Biochemist: A lone arginine sits among the acidic and hydrophobic residues of this site, on an HPt (histidine-containing phosphotransfer) domain-containing protein from Treponema.

The target is: MKIYDRQSALELVDNDEDLLSILVDSFLTENKFERPVLENLIACGKMTEAASYVHATKGAARQLCMEKLKASGQALEDVLRGKTGGDIPALINQMFSDYEEAHSVIK

The starting nanobody is: QLQLVESGGGLVQAGGSMRLSCAASGSIADDIMGWHRQAPGKQRELVAAIFLQTTLYDDSVKGRFTISRDNTKNTVYLQMNSLKVEDTAVYYCARFDLDDGPRRYWGQGTQVTVSS

Backbone model:
């Protein structure tokens, strides 16, 4: 799975470099994904809110064709929504690892 | 069909201000919204764009123009200050749908004429 498929992301925005740049800037500056925030939501039993928090970052990954982050985000969201079972701490670790990797590569 | 309707254009003296509005027929909350302009004999060019709270401006308008939006009204705005004769163009509202259908929608445009 690709960390950041720039060519596919560019094709999704009709090959418009300016549109891609605003999505990239938004990911780097506004779509903050912070482990303490997510873990606090889960610890307080706010599972729907935690799933929505994960969903927002998964959505950004989809728009930018970040296949690894999209996949780990989907797996975590499904568990948080009760659609599947899973090891929540391990899924959190994987998603944040993929997020940091994507954040590093997209620059 | 998705529709974008621009308003607010007209004639203004150099150094003046004008605000353009773009009303969308549906939700714009998850889209890239933008303003482009086309001067006679030139290609249409990006002026400003907004996605979530992130904005992008062409260098020629930075510090003078401000894009904003009101998602409850499905409306995008372009506040234009310190207008120059070279800002004269037809201004088009643009919507880029990131999820479905045609990727880009255009309004019919509104003329902005800046006189010296």
């Amino acid at each position: 799975m690709k960390i950041y498929d720039r060519q596919s992301a560019l094709e999704l925005v009709d090959n418009d470099e300016d549109l891609l740049s605003i999505l990239v800037d938004s990911f780097l500056t506004e779509n903050k994904f912070e482990r303490p925030v997510l873990e606090n939501l889960i610890a307080c039993g706010k599972m729907t809110e935690a799933a929505s928090y994960v969903h927002a970052t998964k959505g950004a990954a989809r728009q930018l064709c970040m296949e690894k982050l999209k996949a780990s985000g989907q797996a975590l969201e499904d568990v948080l929504r009760g659609k599947t079972g899973g090891d929540i701490p391990a899924l959190i670790n994987q998603m944040f690892s993929d997020y940091e990797e994507a954040h590093s590569v997209i620059k | 069909q998705l529709q974008l309707v621009e308003s607010g254009g007209g004639l203004v003296q150099a150094g003046g201000s004008m605000r353009l509005s773009c009303a969308a027929s549906g939700s714009i909350a998850d889209d890239i919204m933008g303003w482009h302009r086309q001067a006679p004999g030139k290609q249409r060019e990006l002026v400003a764009a907004i996605f979530l709270q992130t904005t992008l401006y062409d260098d020629s308008v930075k510090g003078r123009f401000t894009i904003s939006r009101d998602n409850t009204k499905n409306t995008v705005y372009l506040q234009m200050n310190s207008l120059k004769v070279e800002d004269t163009a037809v201004y088009y509202c643009a919507r880029f749908d990131l999820d479905d259908g045609p990727r880009r929608y255009w309004g019919q445009g509104t003329q902005v004429t800046v006189s010296s």

How do they meet?

Structural biologist: The binder's CDR loops cover a helical patch around target L19, I22 and L23, and binder D99 pairs with that arginine, R62. Numbering is sequential along each chain, not an antibody scheme. All structures and outcomes here are computed, not measured, and may be mistaken.

Biochemist: What do the binder mutations I32R, L52N and T54N do?

Structural biologist: In CDR1, I32 rests on target L19, I22 and L23. In CDR2, L52 grazes target S26 and E30, while T54 lies against I22, D25 and S26 and hydrogen-bonds to E30. The variant ranks far worse, with no reliable pose. Burying arginine among hydrophobic residues may be costly, but no mutation is isolated.

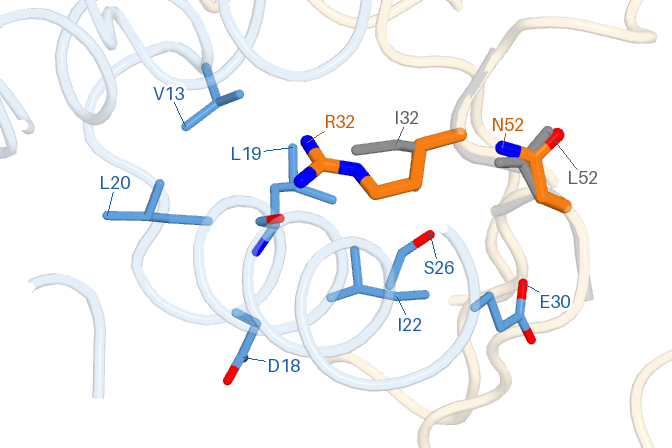
I32R and L52N overlaid on the earlier pose near target L19, I22 and S26, with old side chains gray, new ones orange and target residues blue. Only one of the repeated predictions is pictured each time, with dashes for its possible hydrogen bonds; the text counts only contacts that most of the models share.

Biochemist: What about R103W in CDR3?

Structural biologist: R103 has no steady target contact in the starting design. Tryptophan ranks worse. Its placement is uncertain, so contacts don't explain the loss.

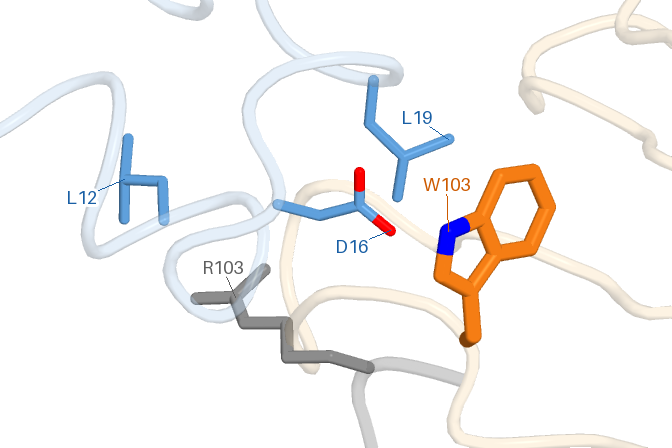
R103W overlaid on the earlier pose near target L12, D16 and L19.

Biochemist: And G101D, in the same loop?

Structural biologist: G101 also lacks a steady partner. This round ranks better, giving us a new working design. D101 makes no lasting contact either; perhaps replacing a flexible glycine restrains the loop.

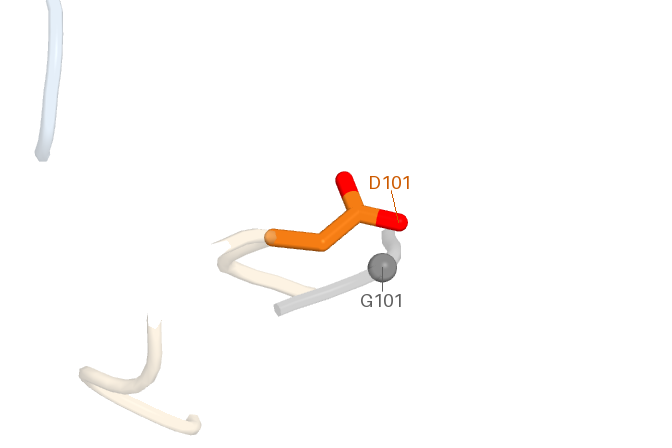
G101D, with no target residue close enough to draw.

Biochemist: How do I32Y and F96I fare?

Structural biologist: I32 covers target L19, I22 and L23, and CDR3's F96 covers V13 and L19. Together they rank far worse than the working design, and no dependable pose emerges. Tyrosine might crowd the patch while isoleucine leaves part of it uncovered.

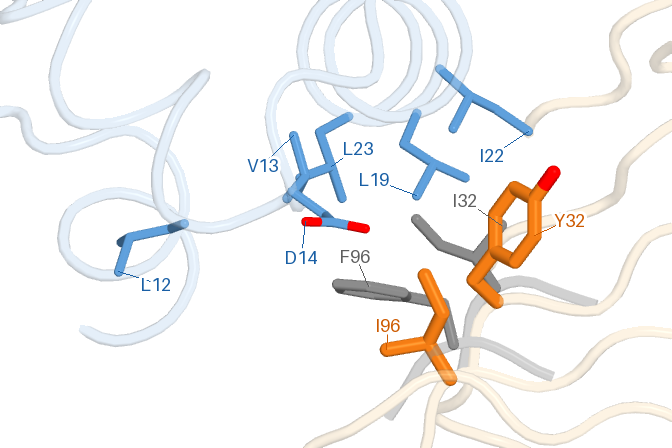
F96I and I32Y overlaid on the earlier pose near target V13, L19, I22 and L23.

Biochemist: Suppose F96I comes with T54N and D99W?

Structural biologist: F96 meets target V13 and L19, T54 meets I22, D25 and S26, and D99 only brushes R62 in this model. Again the ranking is far worse and the pose unresolved. Losing the aromatic ring and threonine's methyl group could weaken packing, though the bulky tryptophan may also matter.

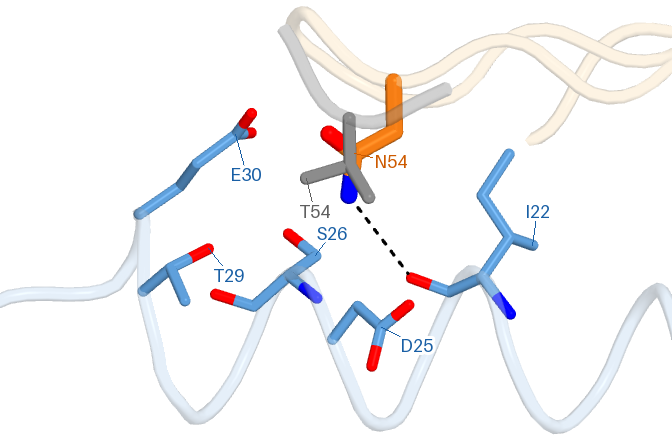
T54N beside target I22, D25, S26 and E30.

Biochemist: What does Q53R do alone?

Structural biologist: Q53, in CDR2, lightly touches target E30. The ranking hardly moves, so the mutation is not kept. R53 lies against E30 with a backbone hydrogen bond, and binder P102 gains contact with target L12. No salt bridge appears, which may be why the added charge brings little.

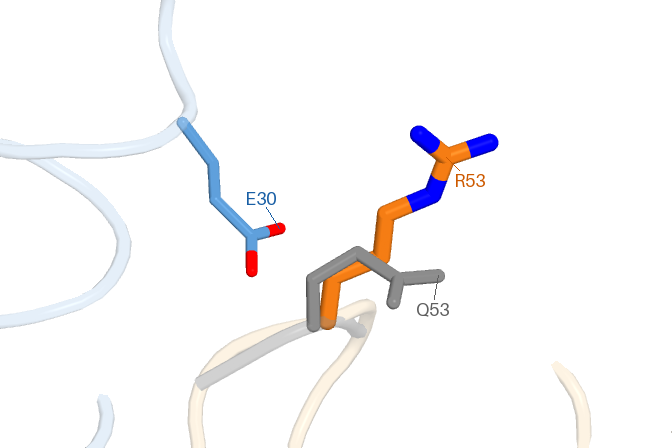
Q53R beside target E30.

Biochemist: What happens with I32L, L52D and D100W?

Structural biologist: I32 sits on target L19, I22 and L23, L52 skims S26, and CDR3's D100 has no steady partner. This combination ranks far worse and cannot be placed reliably. Leucine's different branching may fit poorly, or D52 may repel the target's nearby acids.

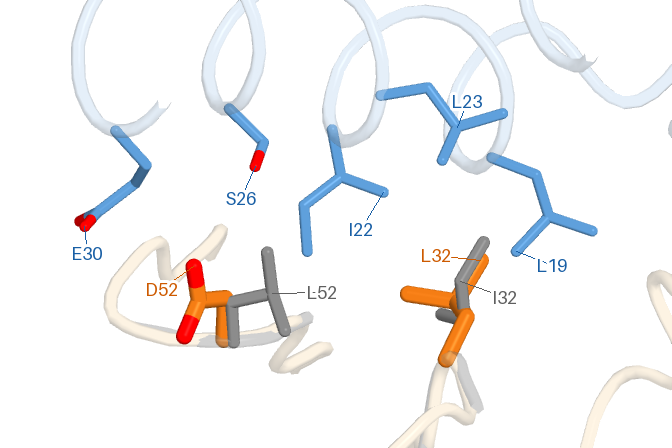
I32L and L52D overlaid on the earlier pose near target L19, I22, L23 and S26.

Biochemist: And L52R with Q53R?

Structural biologist: L52 just reaches target S26, and Q53 just reaches E30. The pair ranks better and joins the working design. R52 grazes S26 and E30, while R53 makes a backbone hydrogen bond to E30. Since Q53R alone changes little, L52R or the pairing seems responsible, perhaps through general attraction to this acidic surface.

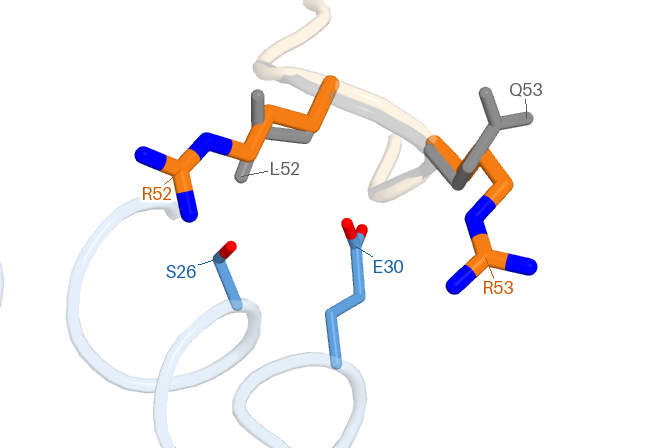
Q53R and L52R beside target S26 and E30.

Biochemist: What about R52K and T54S?

Structural biologist: R52 brushes target S26 and E30; T54 nestles against I22, D25 and S26 and hydrogen-bonds to E30. This round ranks worse. K52 keeps the light contacts, and S54 hydrogen-bonds to both D25 and E30 but loses the packing. That suggests threonine's methyl group is worth more than another polar contact, although the lysine could share the blame.

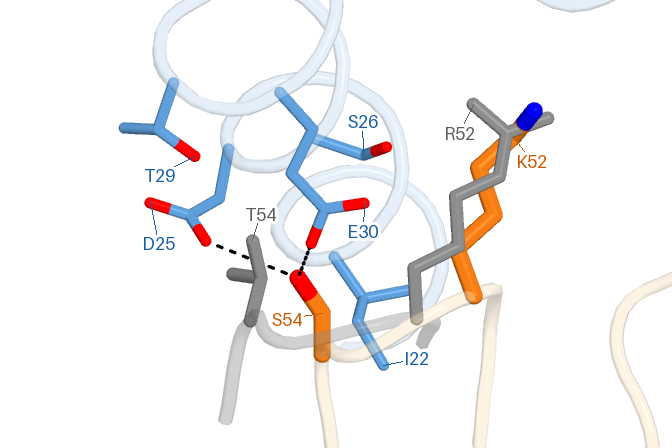
T54S and R52K beside target I22, D25, S26 and E30.

Biochemist: How about F51W with P102L?

Structural biologist: CDR2's F51 presses on target I22, L23 and S26, while CDR3's P102 skims L12. The result ranks far worse, without a trustworthy pose. Tryptophan may be too large for that space, and removing proline may loosen CDR3.

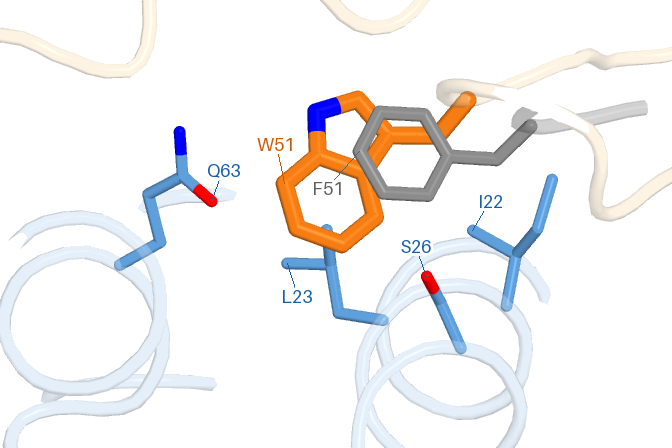
F51W beside target I22, L23, S26 and Q63.

Biochemist: What comes of A29S, D31A and T55I?

Structural biologist: A29 and D31, in CDR1, make no steady contact, and CDR2's T55 grazes target I22. The variant ranks about level, so the working design stands. The new residues engage no further, probably because they lie at the margin. Binder D100 gains a salt bridge to target R62, without evident benefit.

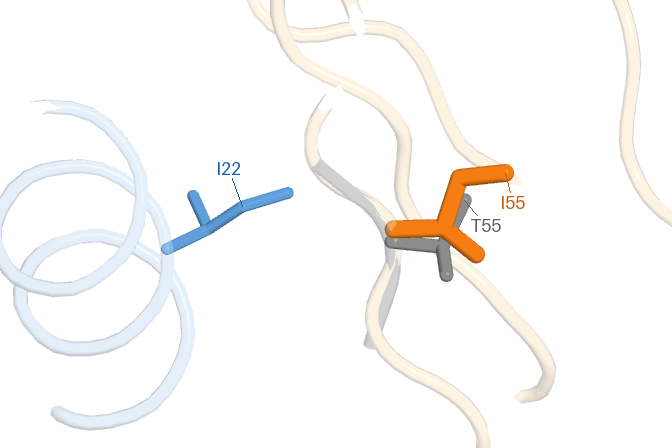
T55I beside target I22.

Biochemist: And R53Q together with D99G?

Structural biologist: R53 has its backbone hydrogen bond to target E30, and D99 lightly touches R62. The ranking is essentially unchanged, and neither mutation is kept. Q53 preserves the bond and G99 still brushes R62, suggesting that neither old side chain is essential.

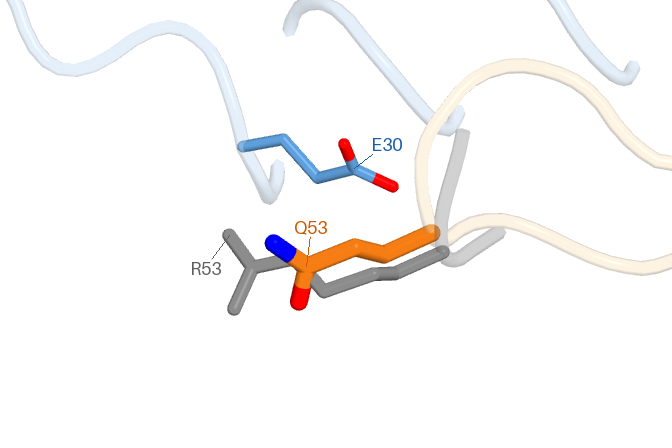
R53Q beside target E30.

Biochemist: Suppose A29S and D31A come with D100G?

Structural biologist: A29 and D31 lack steady partners, and D100 only skims target R62. This ranks better, and all three enter the working design. None of the new residues holds a target contact, so contacts don't explain the gain. The CDR1 pair is neutral alongside T55I, which hints at D100G without isolating it. Shedding two negative charges may reduce repulsion from the acidic target.

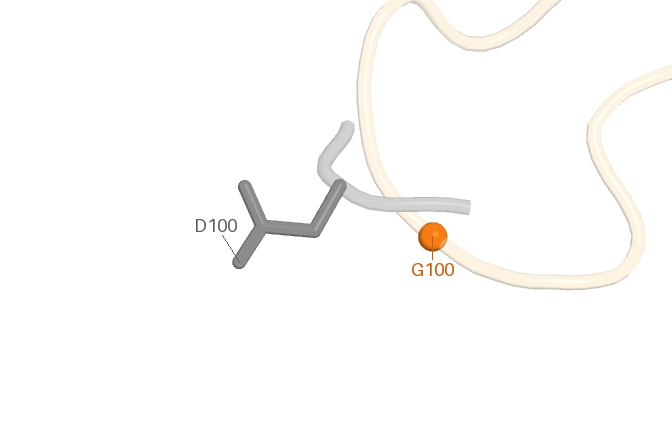
D100G, with the old binder overlaid on the new pose and no target residue close enough to draw.

Biochemist: What do F51I, R52S and T54M do?

Structural biologist: F51 covers target I22, L23 and S26, R52 grazes S26 and E30, and T54 contacts I22, D25, S26 and E30. The trio ranks far worse, leaving the pose uncertain. It removes a ring, a positive charge and the hydroxyl at position 54, any of which could matter.

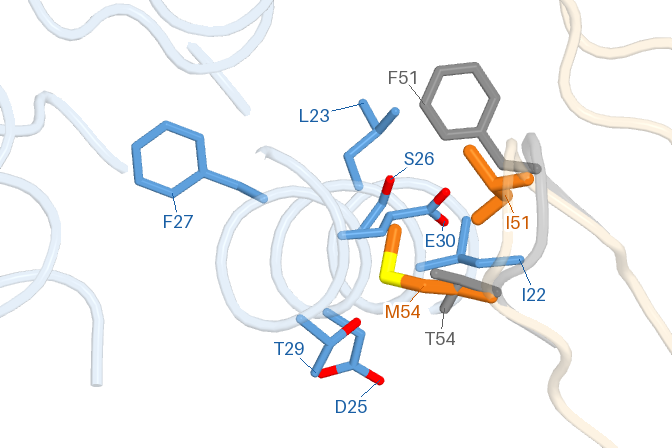
T54M and F51I overlaid on the earlier pose near target I22, L23, S26 and E30.

Biochemist: How does R103K fare?

Structural biologist: In the working design, R103 hydrogen-bonds to the backbone of target L12 and forms a salt bridge with D14. Lysine ranks about the same, so arginine stays. K103 keeps the hydrogen bond without the salt bridge, implying that the bridge adds little.

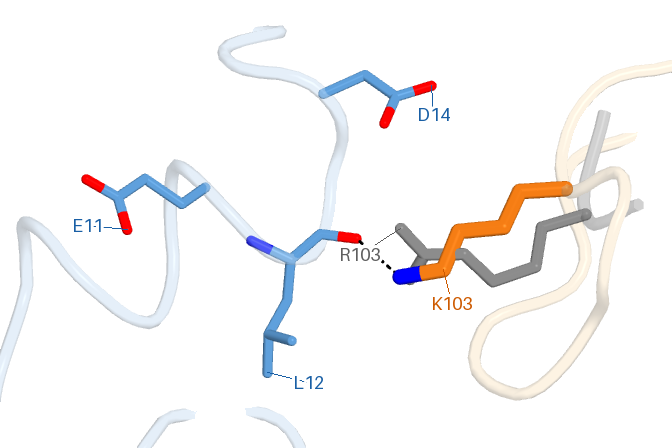
R103K beside target E11, L12 and D14.

Biochemist: What about R53S and L56V?

Structural biologist: R53 makes the backbone hydrogen bond to target E30, and L56, also in CDR2, leans on D18. These rank far worse. S53 keeps that bond and adds packing and another hydrogen bond with E30, but V56 leaves D18 and merely brushes I22. Binder L98 also loses target Q63, and binder R103 loses L12 and D14. The shorter valine may let the binder shift, though serine's role cannot be separated.

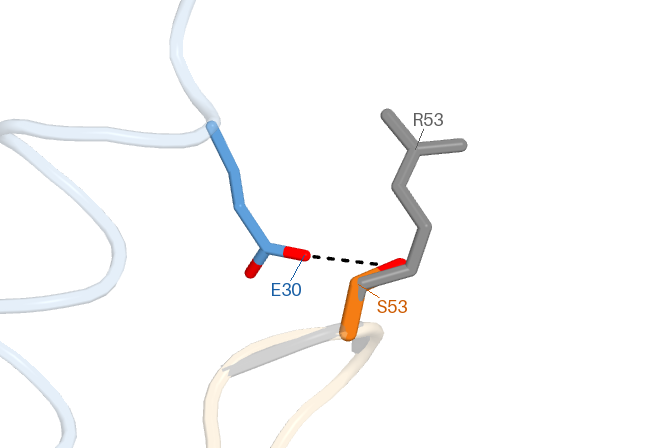
R53S beside target E30.

Biochemist: And I50F, F51Y and T54W?

Structural biologist: CDR2's I50 skims target I22, F51 rests on I22, L23 and S26, and T54 fits against I22, D25 and S26 while bonding to E30. The variant ranks far worse, with no convincing pose. Three larger side chains probably overcrowd the loop's fit against the helix.

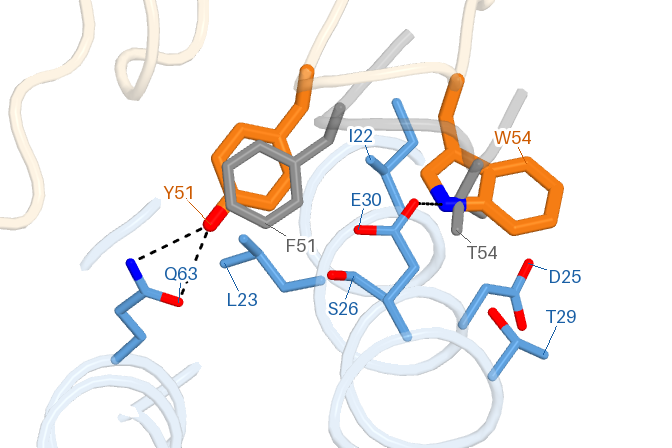
T54W and F51Y beside target I22, L23, S26 and E30.

Biochemist: Which design comes out best overall?

Structural biologist: The working design carrying A29S, D31A, L52R, Q53R, D100G and G101D. It ranks far better than the start, and its interface is confidently predicted.

Its sequence is: QLQLVESGGGLVQAGGSMRLSCAASGSISDAIMGWHRQAPGKQRELVAAIFRRTTLYDDSVKGRFTISRDNTKNTVYLQMNSLKVEDTAVYYCARFDLDGDPRRYWGQGTQVTVSS

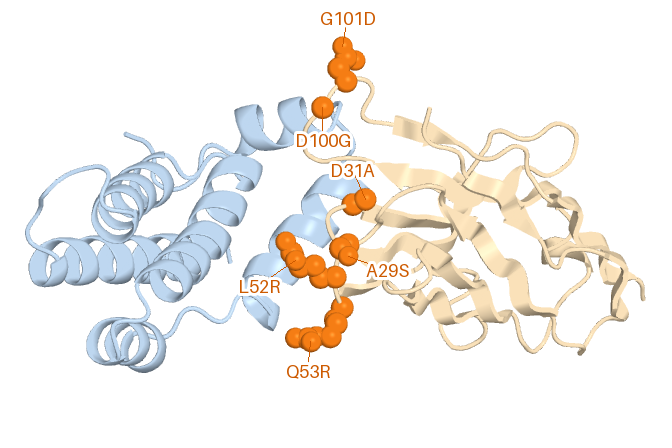
The final complex, with the target pale blue, the binder pale orange and side chains that differ from the start as orange spheres.

Biochemist: So what does this target want from a binder?

Structural biologist: The predictions favor keeping a closely fitted hydrophobic core: binder I32, F51, F96 and L98 over target V13, L19, I22 and L23. Binder T54 offers both packing and a hydroxyl for target E30, while L56 and framework L46 rest on target D18.

Around that core, binder R103 and R104 pair with target D14 and D16, and binder D99 with target R62. This rim looks more forgiving, accepting lysine at 103, or glutamine at 53 with glycine at 99. The gains come at the edges, with arginines at 52 and 53 and fewer acids overall, although G101D shows that charge is not the whole explanation.

The predictions disfavor tryptophan at 103 and every combination tried that alters 32, 51, 54, 56 or 96. Those combinations leave individual blame uncertain, but they argue against adding charge or bulk to the core, or trimming the side chains that fill it.